# Mutating a nanobody against protein YffB

The surface that this nanobody covers on YffB, a protein from Pseudomonadota, is mostly helical, with a few loop residues alongside. It mixes lysines, arginines and glutamates with small side chains and aromatic rings.

The target's sequence is: MTELYGIRNCDTCKKARAWLETRGIAYRFHELRENGLDRPVLEEMERALGWESLLNRRSTTWRQLSETDRQDLTREKSLQLMLRFPTLIKRPVLVANDKIFAGFSPEQYQGIL

The starting nanobody's sequence is: QVQLQESGGGLVQAGGSLRLSCTTSGRTSDIDVLSWFRQAPGEEREFVGAILWDGDYIDYADSVKGRFTISRDNAKNTFYLQMNSLKTEDTAVYYCAALVGLWSDDGKPKRYWGQGTQVTVSS

Predicted starting complex, target first:
């Protein structure tokens, strides 16, 4: 089953969904803001991608964190931040065919699906 | 409701060019994706290319990359398929389509189709 994690109003997520829909690829969309993310699922993403690459430091949410929250990042602190603030997770995250990819790339999507 | 009408099809020699137009009407503000498909005789309808409503993302099938270009008029009610370096295998009925409700919570996206325009590429 193809799983896509993201934010409904995110431009990159819209591009990914459009790519999937126009090609008739069945997928399930997980809206991170409304539904959150289970820690085991986030841990699997982190295992595949690394917490440093998964954490979106370019997001508005990141800029709005306190200096204390942004300092001394570790794997565990980063996971806790992403569970509390799912908009910190790089998006969308595609999970399909035993592969995990963050962001949208037509070339990568073609290779995975 | 969204209505779509294609135009610009016709007969052209291999290596030639055609420009197809798709005029949209009705609730056009609800359109999330505009796309071109084609269907050759005896084959299933196949994806050609698509453009998001904001214009930042354009996608093409591998078979047409580098030869076909999608664009939009400033009026936003017409989009185009510029077809260059046409081959006989490009012969098909070309359809424009609109995808509505892509991020709706309860509904499934709905696709609306035009009637199609014939493109015939002769050798």
């Amino acid at each position: 089953m193809t799983e896509l994690y993201g934010i409904r109003n995110c431009d990159t997520c819209k591009k990914a969904r459009a790519w999937l829909e126009t090609r008739g690829i069945a997928y399930r969309f997980h809206e991170l803001r409304e539904n959150g993310l289970d820690r085991p699922v986030l841990e699997e993403m982190e295992r595949a991608l690394g917490w440093e690459s998964l954490l979106n430091r370019r997001s508005t949410t990141w800029r709005q964190l306190s200096e204390t929250d942004r300092q001394d990042l570790t794997r565990e602190k980063s996971l806790q931040l992403m569970l509390r603030f799912p908009t910190l997770i790089k998006r969308p995250v595609l999970v399909a065919n035993d592969k995990i990819f963050a962001g949208f790339s037509p070339e990568q999507y073609q290779g995975i699906l | 409701q969204v209505q779509l009408q294609e135009s610009g099809g016709g007969l052209v020699q291999a290596g030639g060019s055609l420009r197809l137009s798709c005029t949209t009407s009705g609730r056009t503000s609800d359109i999330d994706v505009l796309s071109w498909f084609r269907q050759a005789p005896g084959e299933e309808r196949e994806f050609v290319g698509a453009i998001l409503w904001d214009g930042d993302y354009i996608d093409y099938a591998d078979s047409v990359k580098g030869r076909f270009t999608i664009s939009r008029d400033n009026a936003k009610n017409t989009f185009y398929l510029q077809m260059n370096s046409l081959k006989t295998e490009d012969t098909a009925v070309y359809y424009c389509a609109a995808l509505v409700g892509l991020w709706s919570d309860d509904g499934k996206p709905k696709r609306y189709w035009g009637q199609g325009t014939q493109v015939t590429v002769s050798s």

Residues are numbered sequentially along each chain, not by an antibody scheme. All structures and effects described here come from computation, not from experiment. Each step makes one mutation in the incumbent, the best design so far, within the binding loops known as CDR1, CDR2 and CDR3.

## Leu102Gln

Binder Leu102 lies in CDR3, and its contacts are unknown because the starting design cannot be placed reliably on the target. Does Leu102Gln reduce how well the binder holds on?

Yes, the predicted hold is reduced, and the starting design remains the incumbent. The variant has no reliable placement either, so no contact explains the loss.

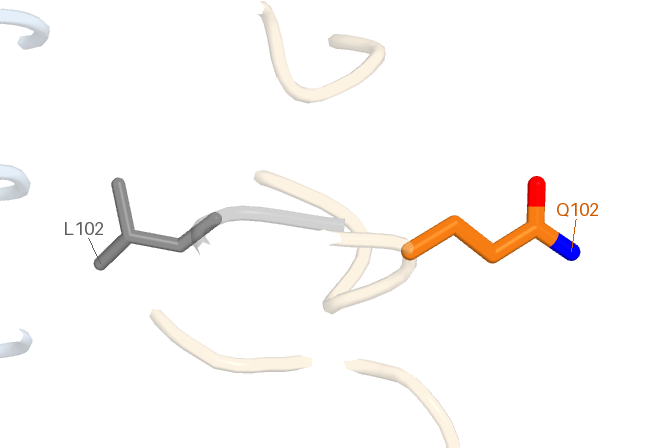
Leu102Gln is shown with the old binder laid onto the new pose, the old side chain gray and the new one orange; target residues, blue in close-ups, are too distant to be drawn here. Dashes in these pictures mark polar contacts in a single prediction; only those that persist from model to model count as bonds in the text.

## Leu102Pro

Leu102Pro replaces the same leucine, its partners still unknown, with a residue that restricts the backbone. Does this variant bind less or more avidly than the incumbent?

Less avidly, by prediction, so leucine stays. The binder's position is again too uncertain to suggest why.

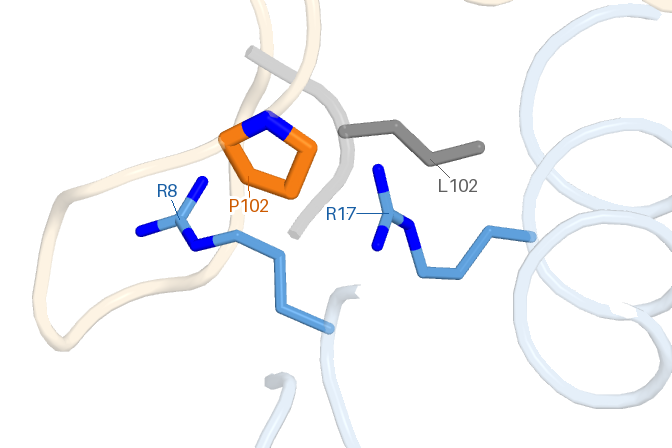
Leu102Pro appears near target Arg8 and Arg17, with the old binder laid onto the new pose.

## Arg111Pro

Binder Arg111 sits near the end of CDR3 and likewise has no assignable contacts. What would you predict Arg111Pro does to complex formation?

Complex formation is predicted to be strongly favoured, and the variant becomes the incumbent. The binder now takes up a defined position, although Pro111 makes no lasting contact with the target. The effect is probably indirect: proline may hold CDR3 in a suitable shape, or losing a positive charge may ease the approach to a surface rich in lysine and arginine.

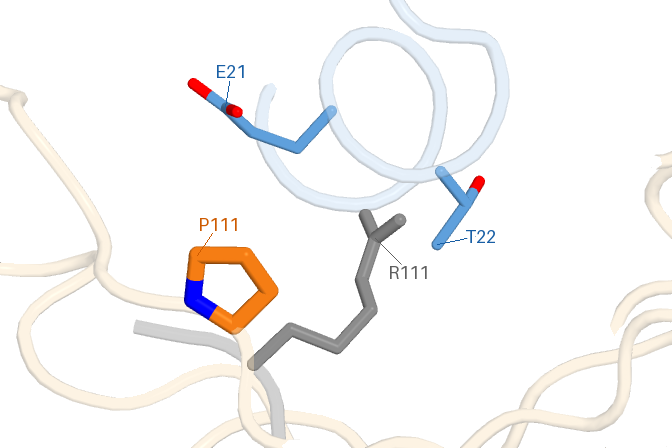
Arg111Pro is shown with target Glu21 and Thr22.

## Leu102Tyr

In the new incumbent, binder Leu102 rests against target Arg17, Ala18 and Glu21, and makes a backbone hydrogen bond to Arg17. Would Leu102Tyr give a stronger or a weaker candidate?

A much weaker one, the prediction suggests, and it is set aside. The complex loses its defined arrangement, perhaps because the long, rigid ring cannot fit where leucine lies against the helix.

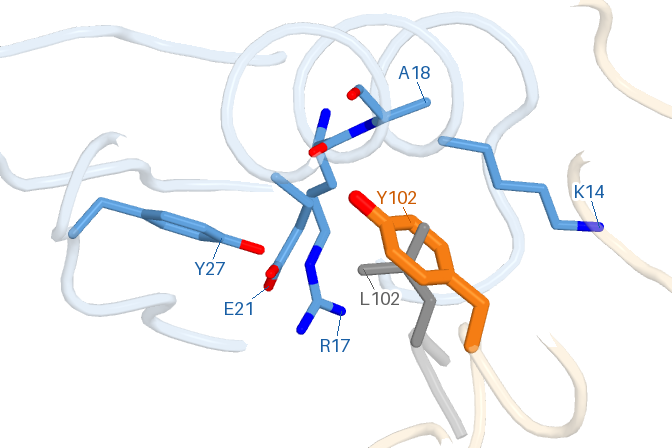
Leu102Tyr is shown among target Lys14, Arg17, Ala18, Glu21 and Tyr27.

## Leu102Asp

Leu102Asp puts a short acid where the leucine meets target Arg17, Ala18 and Glu21. Does it loosen the binder's hold?

Yes, the modelled hold is looser, and leucine is kept. Asp102 finds no consistent partner. Binder Trp103 and Ser104 gain backbone hydrogen bonds to target Arg17, and binder Tyr57 reaches target Pro106, but Trp103 leaves target Lys14. These shifts apparently cannot replace leucine's nonpolar packing, and target Glu21 may repel the acid.

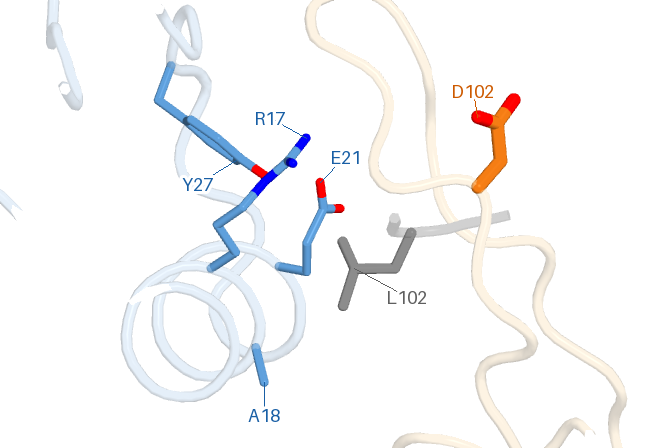
Leu102Asp is shown with target Arg17, Ala18, Glu21 and Tyr27.

## Asp59Tyr

Binder Asp59, in CDR2, forms a salt bridge, a pairing of opposite charges, with target Arg23. Does the Asp59Tyr variant bind less or more avidly than the incumbent?

It is predicted to bind far less avidly and is dropped. No trustworthy placement remains. A neutral ring cannot keep the salt bridge, and its bulk may add to the cost.

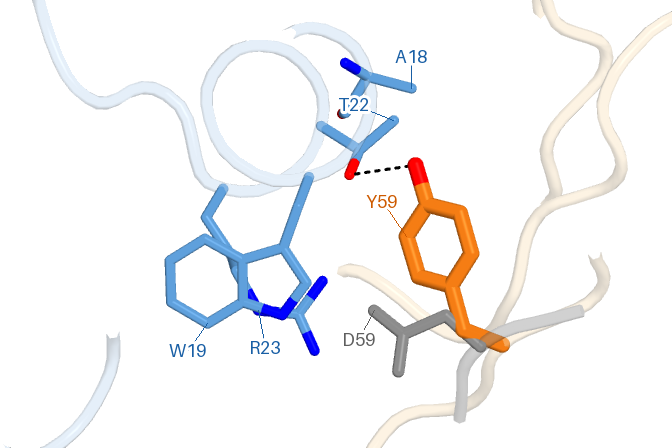
Asp59Tyr is shown with target Ala18, Trp19, Thr22 and Arg23.

## Leu52Ile

Binder Leu52, also in CDR2, lies against target Lys14, Lys15 and Ala18. Leu52Ile moves the side chain's branch closer to the backbone. How should complex formation respond?

It is predicted to be favoured, and Ile52 joins Pro111 in the incumbent. Isoleucine touches the same three residues, so the contacts alone do not explain the gain. Its shape may better suit the nonpolar patch formed by the alanine and the lysines' hydrocarbon stems.

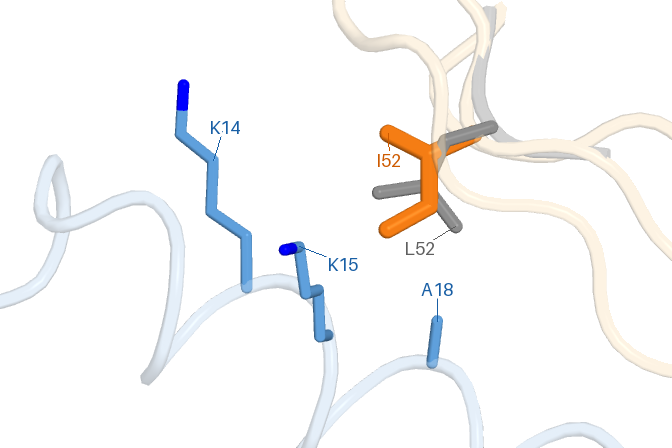
Leu52Ile is shown with target Lys14, Lys15 and Ala18.

## Ile52Phe

Ile52Phe brings an aromatic ring to the spot where isoleucine meets target Lys14, Lys15 and Ala18. Would this be a stronger or a weaker candidate?

Far weaker, it seems from the computation, so isoleucine stays. Phe52 keeps Lys15 and Ala18 but loses Lys14. Binder Val33 gains contact with target Thr22, and binder Trp53 with both lysines. Meanwhile binder Tyr57, Asp62 and Leu102 part from target Lys15, Gln110 and Glu21, respectively. The larger ring probably displaces its neighbours across the interface.

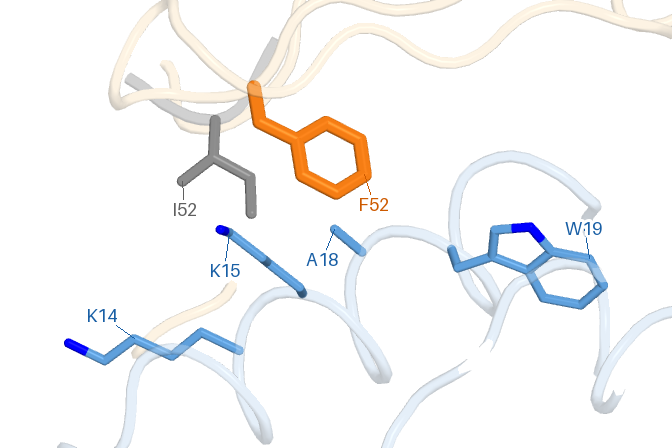
Ile52Phe is shown with target Lys14, Lys15, Ala18 and Trp19.

## Asp59Ile

Asp59Ile exchanges the acid paired with target Arg23 for a branched hydrocarbon. Does that weaken the binder's grip?

Yes, the predicted grip is greatly weakened, and the incumbent stands. The variant cannot be docked with confidence, plausibly because isoleucine offers the arginine neither a charge nor a side-chain hydrogen bond.

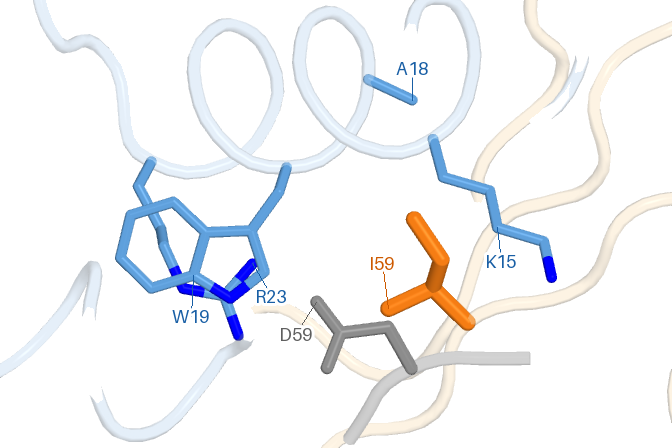
Asp59Ile is shown with target Lys15, Ala18, Trp19 and Arg23.

## Asp54Leu

Binder Asp54, another CDR2 acid, makes a salt bridge with target Lys14. Does the Asp54Leu variant bind less or more avidly?

Less avidly, as modelled, and aspartate is retained. Leu54 has no persistent contact with the target, which suggests that a charge pair is given up with no packing in return.

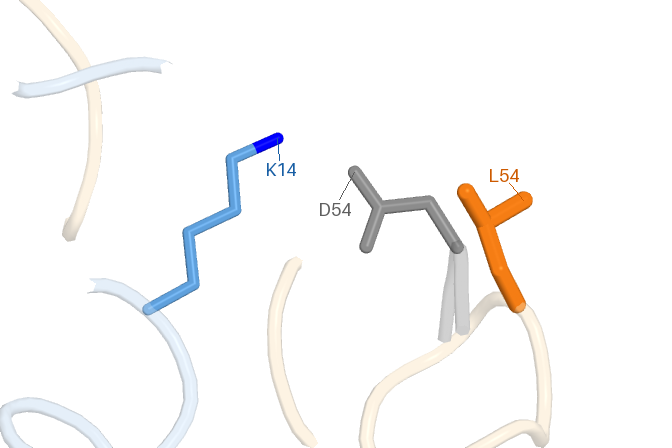
Asp54Leu is shown with target Lys14.

## Asp59His

Asp59His offers target Arg23 a polar ring in place of its salt-bridge partner. What do you expect for complex formation?

It is predicted to be strongly disfavoured, and the mutation is discarded. The binder's position becomes uncertain. Histidine can form hydrogen bonds but carries no negative charge, so polarity alone seems insufficient here.

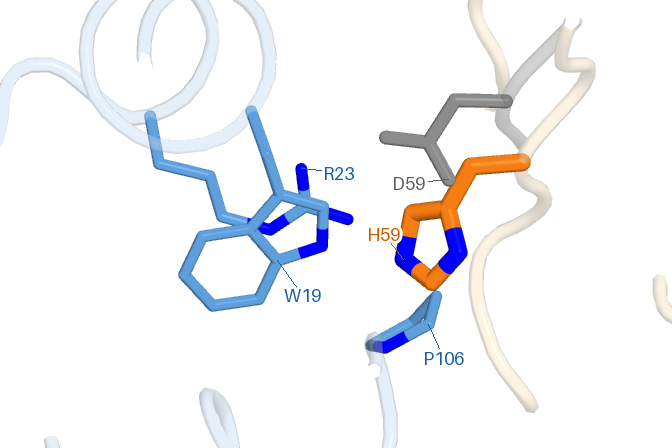
Asp59His is shown with target Trp19, Arg23 and Pro106.

## Ile52Gln

Ile52Gln sets a flexible amide where isoleucine covers target Lys14, Lys15 and Ala18. Is the resulting candidate stronger or weaker?

Much weaker in the prediction, leaving the incumbent unchanged. Gln52 does not settle against the target, and binder Asp62 loses its hydrogen bond to target Gln110. Binder Asp56 gains a salt bridge with target Lys15, and binder Tyr57 meets target Ala18, but neither appears to make up for a compact nonpolar side chain at position 52.

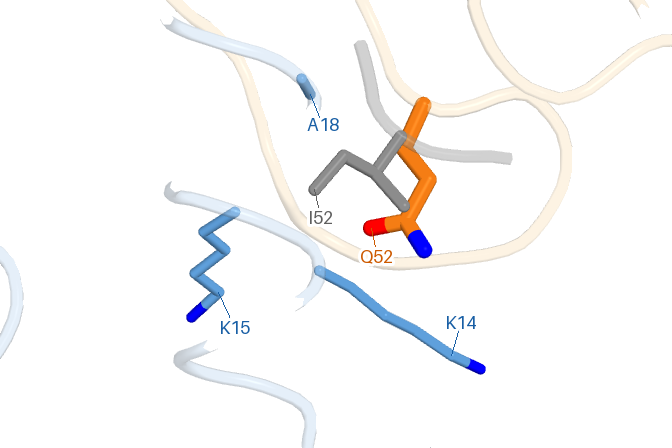
Ile52Gln is shown with target Lys14, Lys15 and Ala18.

## Val33Lys

Binder Val33, in CDR1, only grazes target Ala18 and Thr22. Does Val33Lys, which adds length and positive charge, reduce the binder's hold?

Yes, the computed hold falls sharply, and valine stays. No dependable arrangement of the complex emerges. Light contact need not mean spare room: lysine may crowd the helix or bury its charge without a partner.

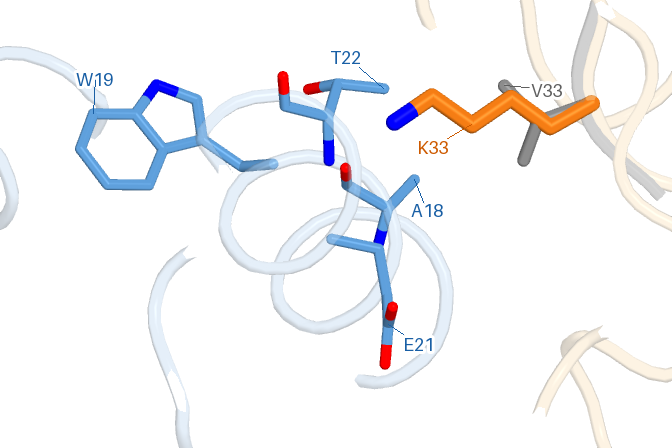
Val33Lys appears with target Ala18, Trp19, Glu21 and Thr22, the variant laid onto the earlier design's pose.

## Asp54Ser

Asp54Ser swaps the acid that pairs with target Lys14 for a small hydroxyl side chain. Is binding less or more avid than the incumbent's?

Less avid, by prediction, so the mutation is not kept. Serine, like leucine, fails to engage the target steadily. When polar and nonpolar replacements both lose, the missing charge is the likely common cause.

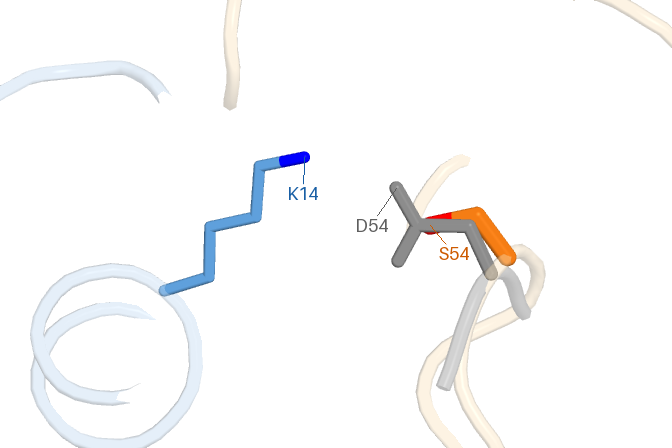
Asp54Ser is shown with target Lys14.

## Asp59Ser

Asp59Ser makes the same swap at the acid bridging to target Arg23. What is your prediction for complex formation?

It is expected to be heavily disfavoured, and Asp59 remains. The binder again lacks a reliable placement. Serine is small, so crowding cannot account for all the losses here, and the broken salt bridge is the better explanation.

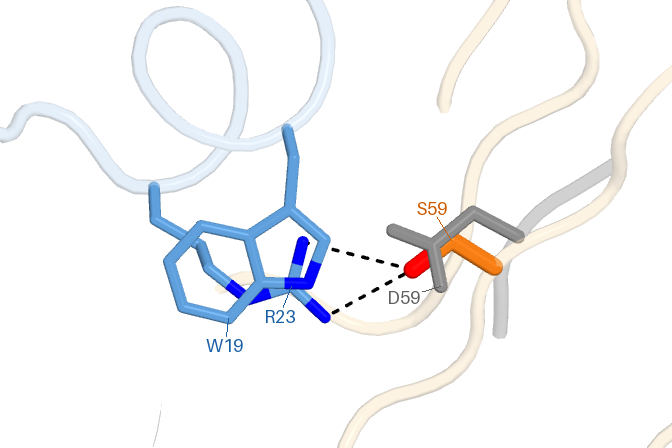
Asp59Ser is shown with target Trp19 and Arg23.

## Trp103Tyr

Binder Trp103, in CDR3, leans on target Lys14 and makes a backbone hydrogen bond to target Arg8. Would Trp103Tyr make a stronger or a weaker candidate?

Stronger, the prediction suggests, and it becomes the incumbent. Tyr103 still leans on Lys14 and now hydrogen-bonds to that residue's backbone. The bond to Arg8 goes, as does a contact between binder Pro109 and target Glu21. Tyrosine probably helps by preserving aromatic packing while placing a hydroxyl within reach of the target's main chain.

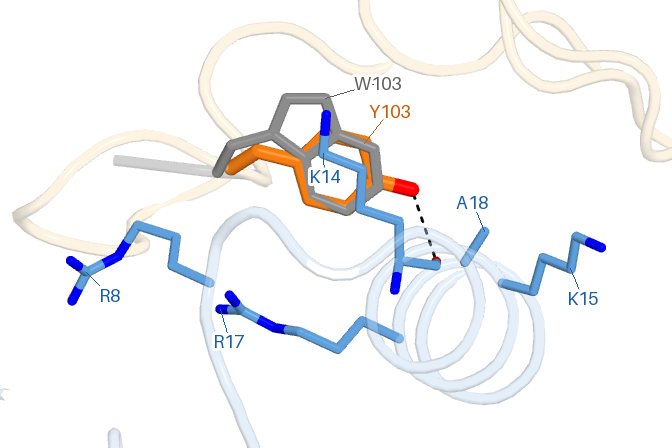
Trp103Tyr is shown among target Arg8, Lys14, Lys15, Arg17 and Ala18.

## Asp59Glu

Asp59Glu lengthens the acid facing target Arg23 by one carbon. Does this reduce how well the binder holds on?

Yes, the predicted hold is reduced, and aspartate is kept. Glu59 preserves the salt bridge and adds packing and a hydrogen bond with target Trp19. Binder Leu102 picks up contact with target Ala18, while binder Tyr57 loses target Phe104. Keeping the charge may explain why this loss is milder than the others at position 59, though the extra length seems to nudge CDR2 out of place.

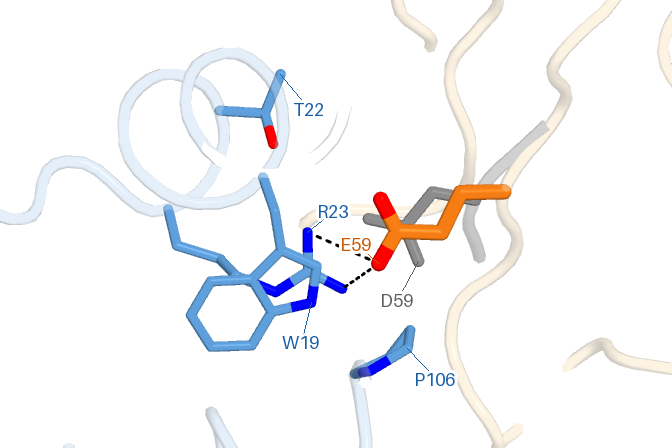
Asp59Glu is shown with target Trp19, Thr22, Arg23 and Pro106.

## Val33Gln

Val33Gln puts a neutral amide where valine brushes target Ala18 and Thr22. Does the variant bind less or more avidly?

Far less avidly, as computed, and it is rejected. As with lysine, the complex has no well-defined arrangement. Positive charge is thus unlikely to be the whole problem, and the length or polarity that both replacements share may matter more.

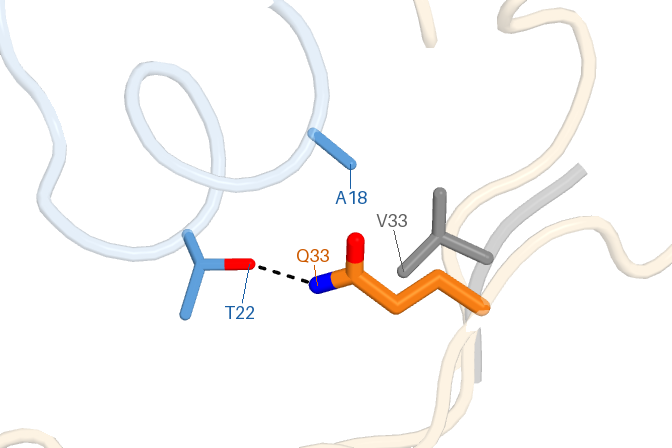
Val33Gln is shown with target Ala18 and Thr22.

## Tyr57Met

Binder Tyr57, in CDR2, sits against target Lys15 and Phe104. Tyr57Met trades its ring for a flexible nonpolar chain. What happens to complex formation?

It is predicted to be strongly disfavoured, so tyrosine stays. Met57 touches the same two residues, and binder Leu102 even gains contact with target Ala18, so the contacts leave the loss unexplained. A flat, rigid ring may support this part of the interface in a way that methionine cannot.

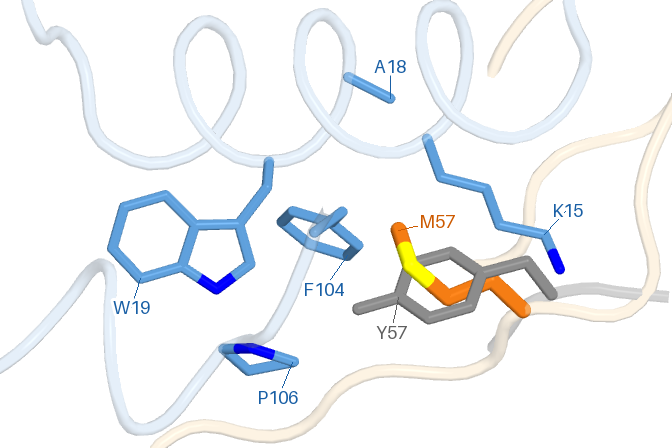
Tyr57Met is shown among target Lys15, Ala18, Trp19, Phe104 and Pro106.

## Leu52Ile, Trp103Tyr and Arg111Pro together

The best design overall carries these three mutations. It is predicted to bind far better than the starting nanobody, although confidence in its modelled interface is only moderate.

Its sequence is: QVQLQESGGGLVQAGGSLRLSCTTSGRTSDIDVLSWFRQAPGEEREFVGAIIWDGDYIDYADSVKGRFTISRDNAKNTFYLQMNSLKTEDTAVYYCAALVGLYSDDGKPKPYWGQGTQVTVSS

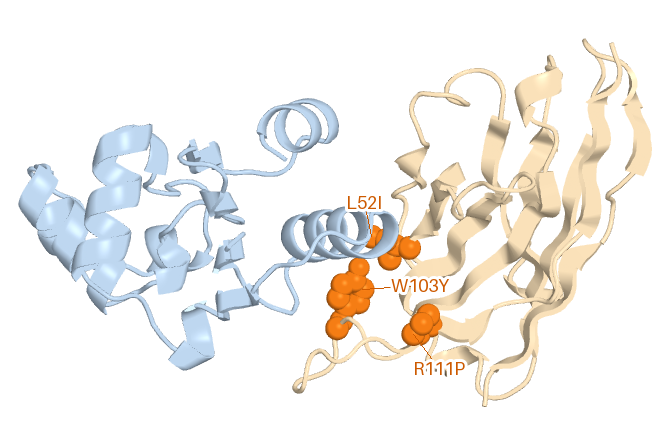
The whole final complex shows the target in pale blue and the binder in pale orange, with Ile52, Tyr103 and Pro111 as orange spheres.

## What this surface wants from a binder

The predictions favour acids opposite the target's basic residues. Binder position 59 does best with aspartate against target Arg23, where both charge and length seem to matter. Aspartate is also preferred at binder position 54, which pairs with target Lys14 in the steps that test it. In the final model, binder Asp105 pairs with target Arg8 despite lying near the like-charged target Glu34, and the binder's framework residue Phe47 rests on target Thr22 and Arg23. No step tests those two positions.

Along the helix, the predictions favour closely fitted side chains: isoleucine at binder position 52 against target Lys15 and Ala18, and leucine at 102 beside target Arg17 and Glu21. Tyrosine is preferred at 57, spanning target Lys15 and Phe104, and at 103, where it both packs and hydrogen-bonds with target Lys14. Small, nonpolar valine suits position 33, and proline at 111 appears to help indirectly.

The changes to avoid, by these predictions, are neutralising Asp54 or Asp59, putting long polar side chains at 33, replacing the ring at 57 with a flexible chain, and placing aromatic or polar residues at 52 or 102. New contacts elsewhere do not rescue the variants that disturb these charge pairs and close fits.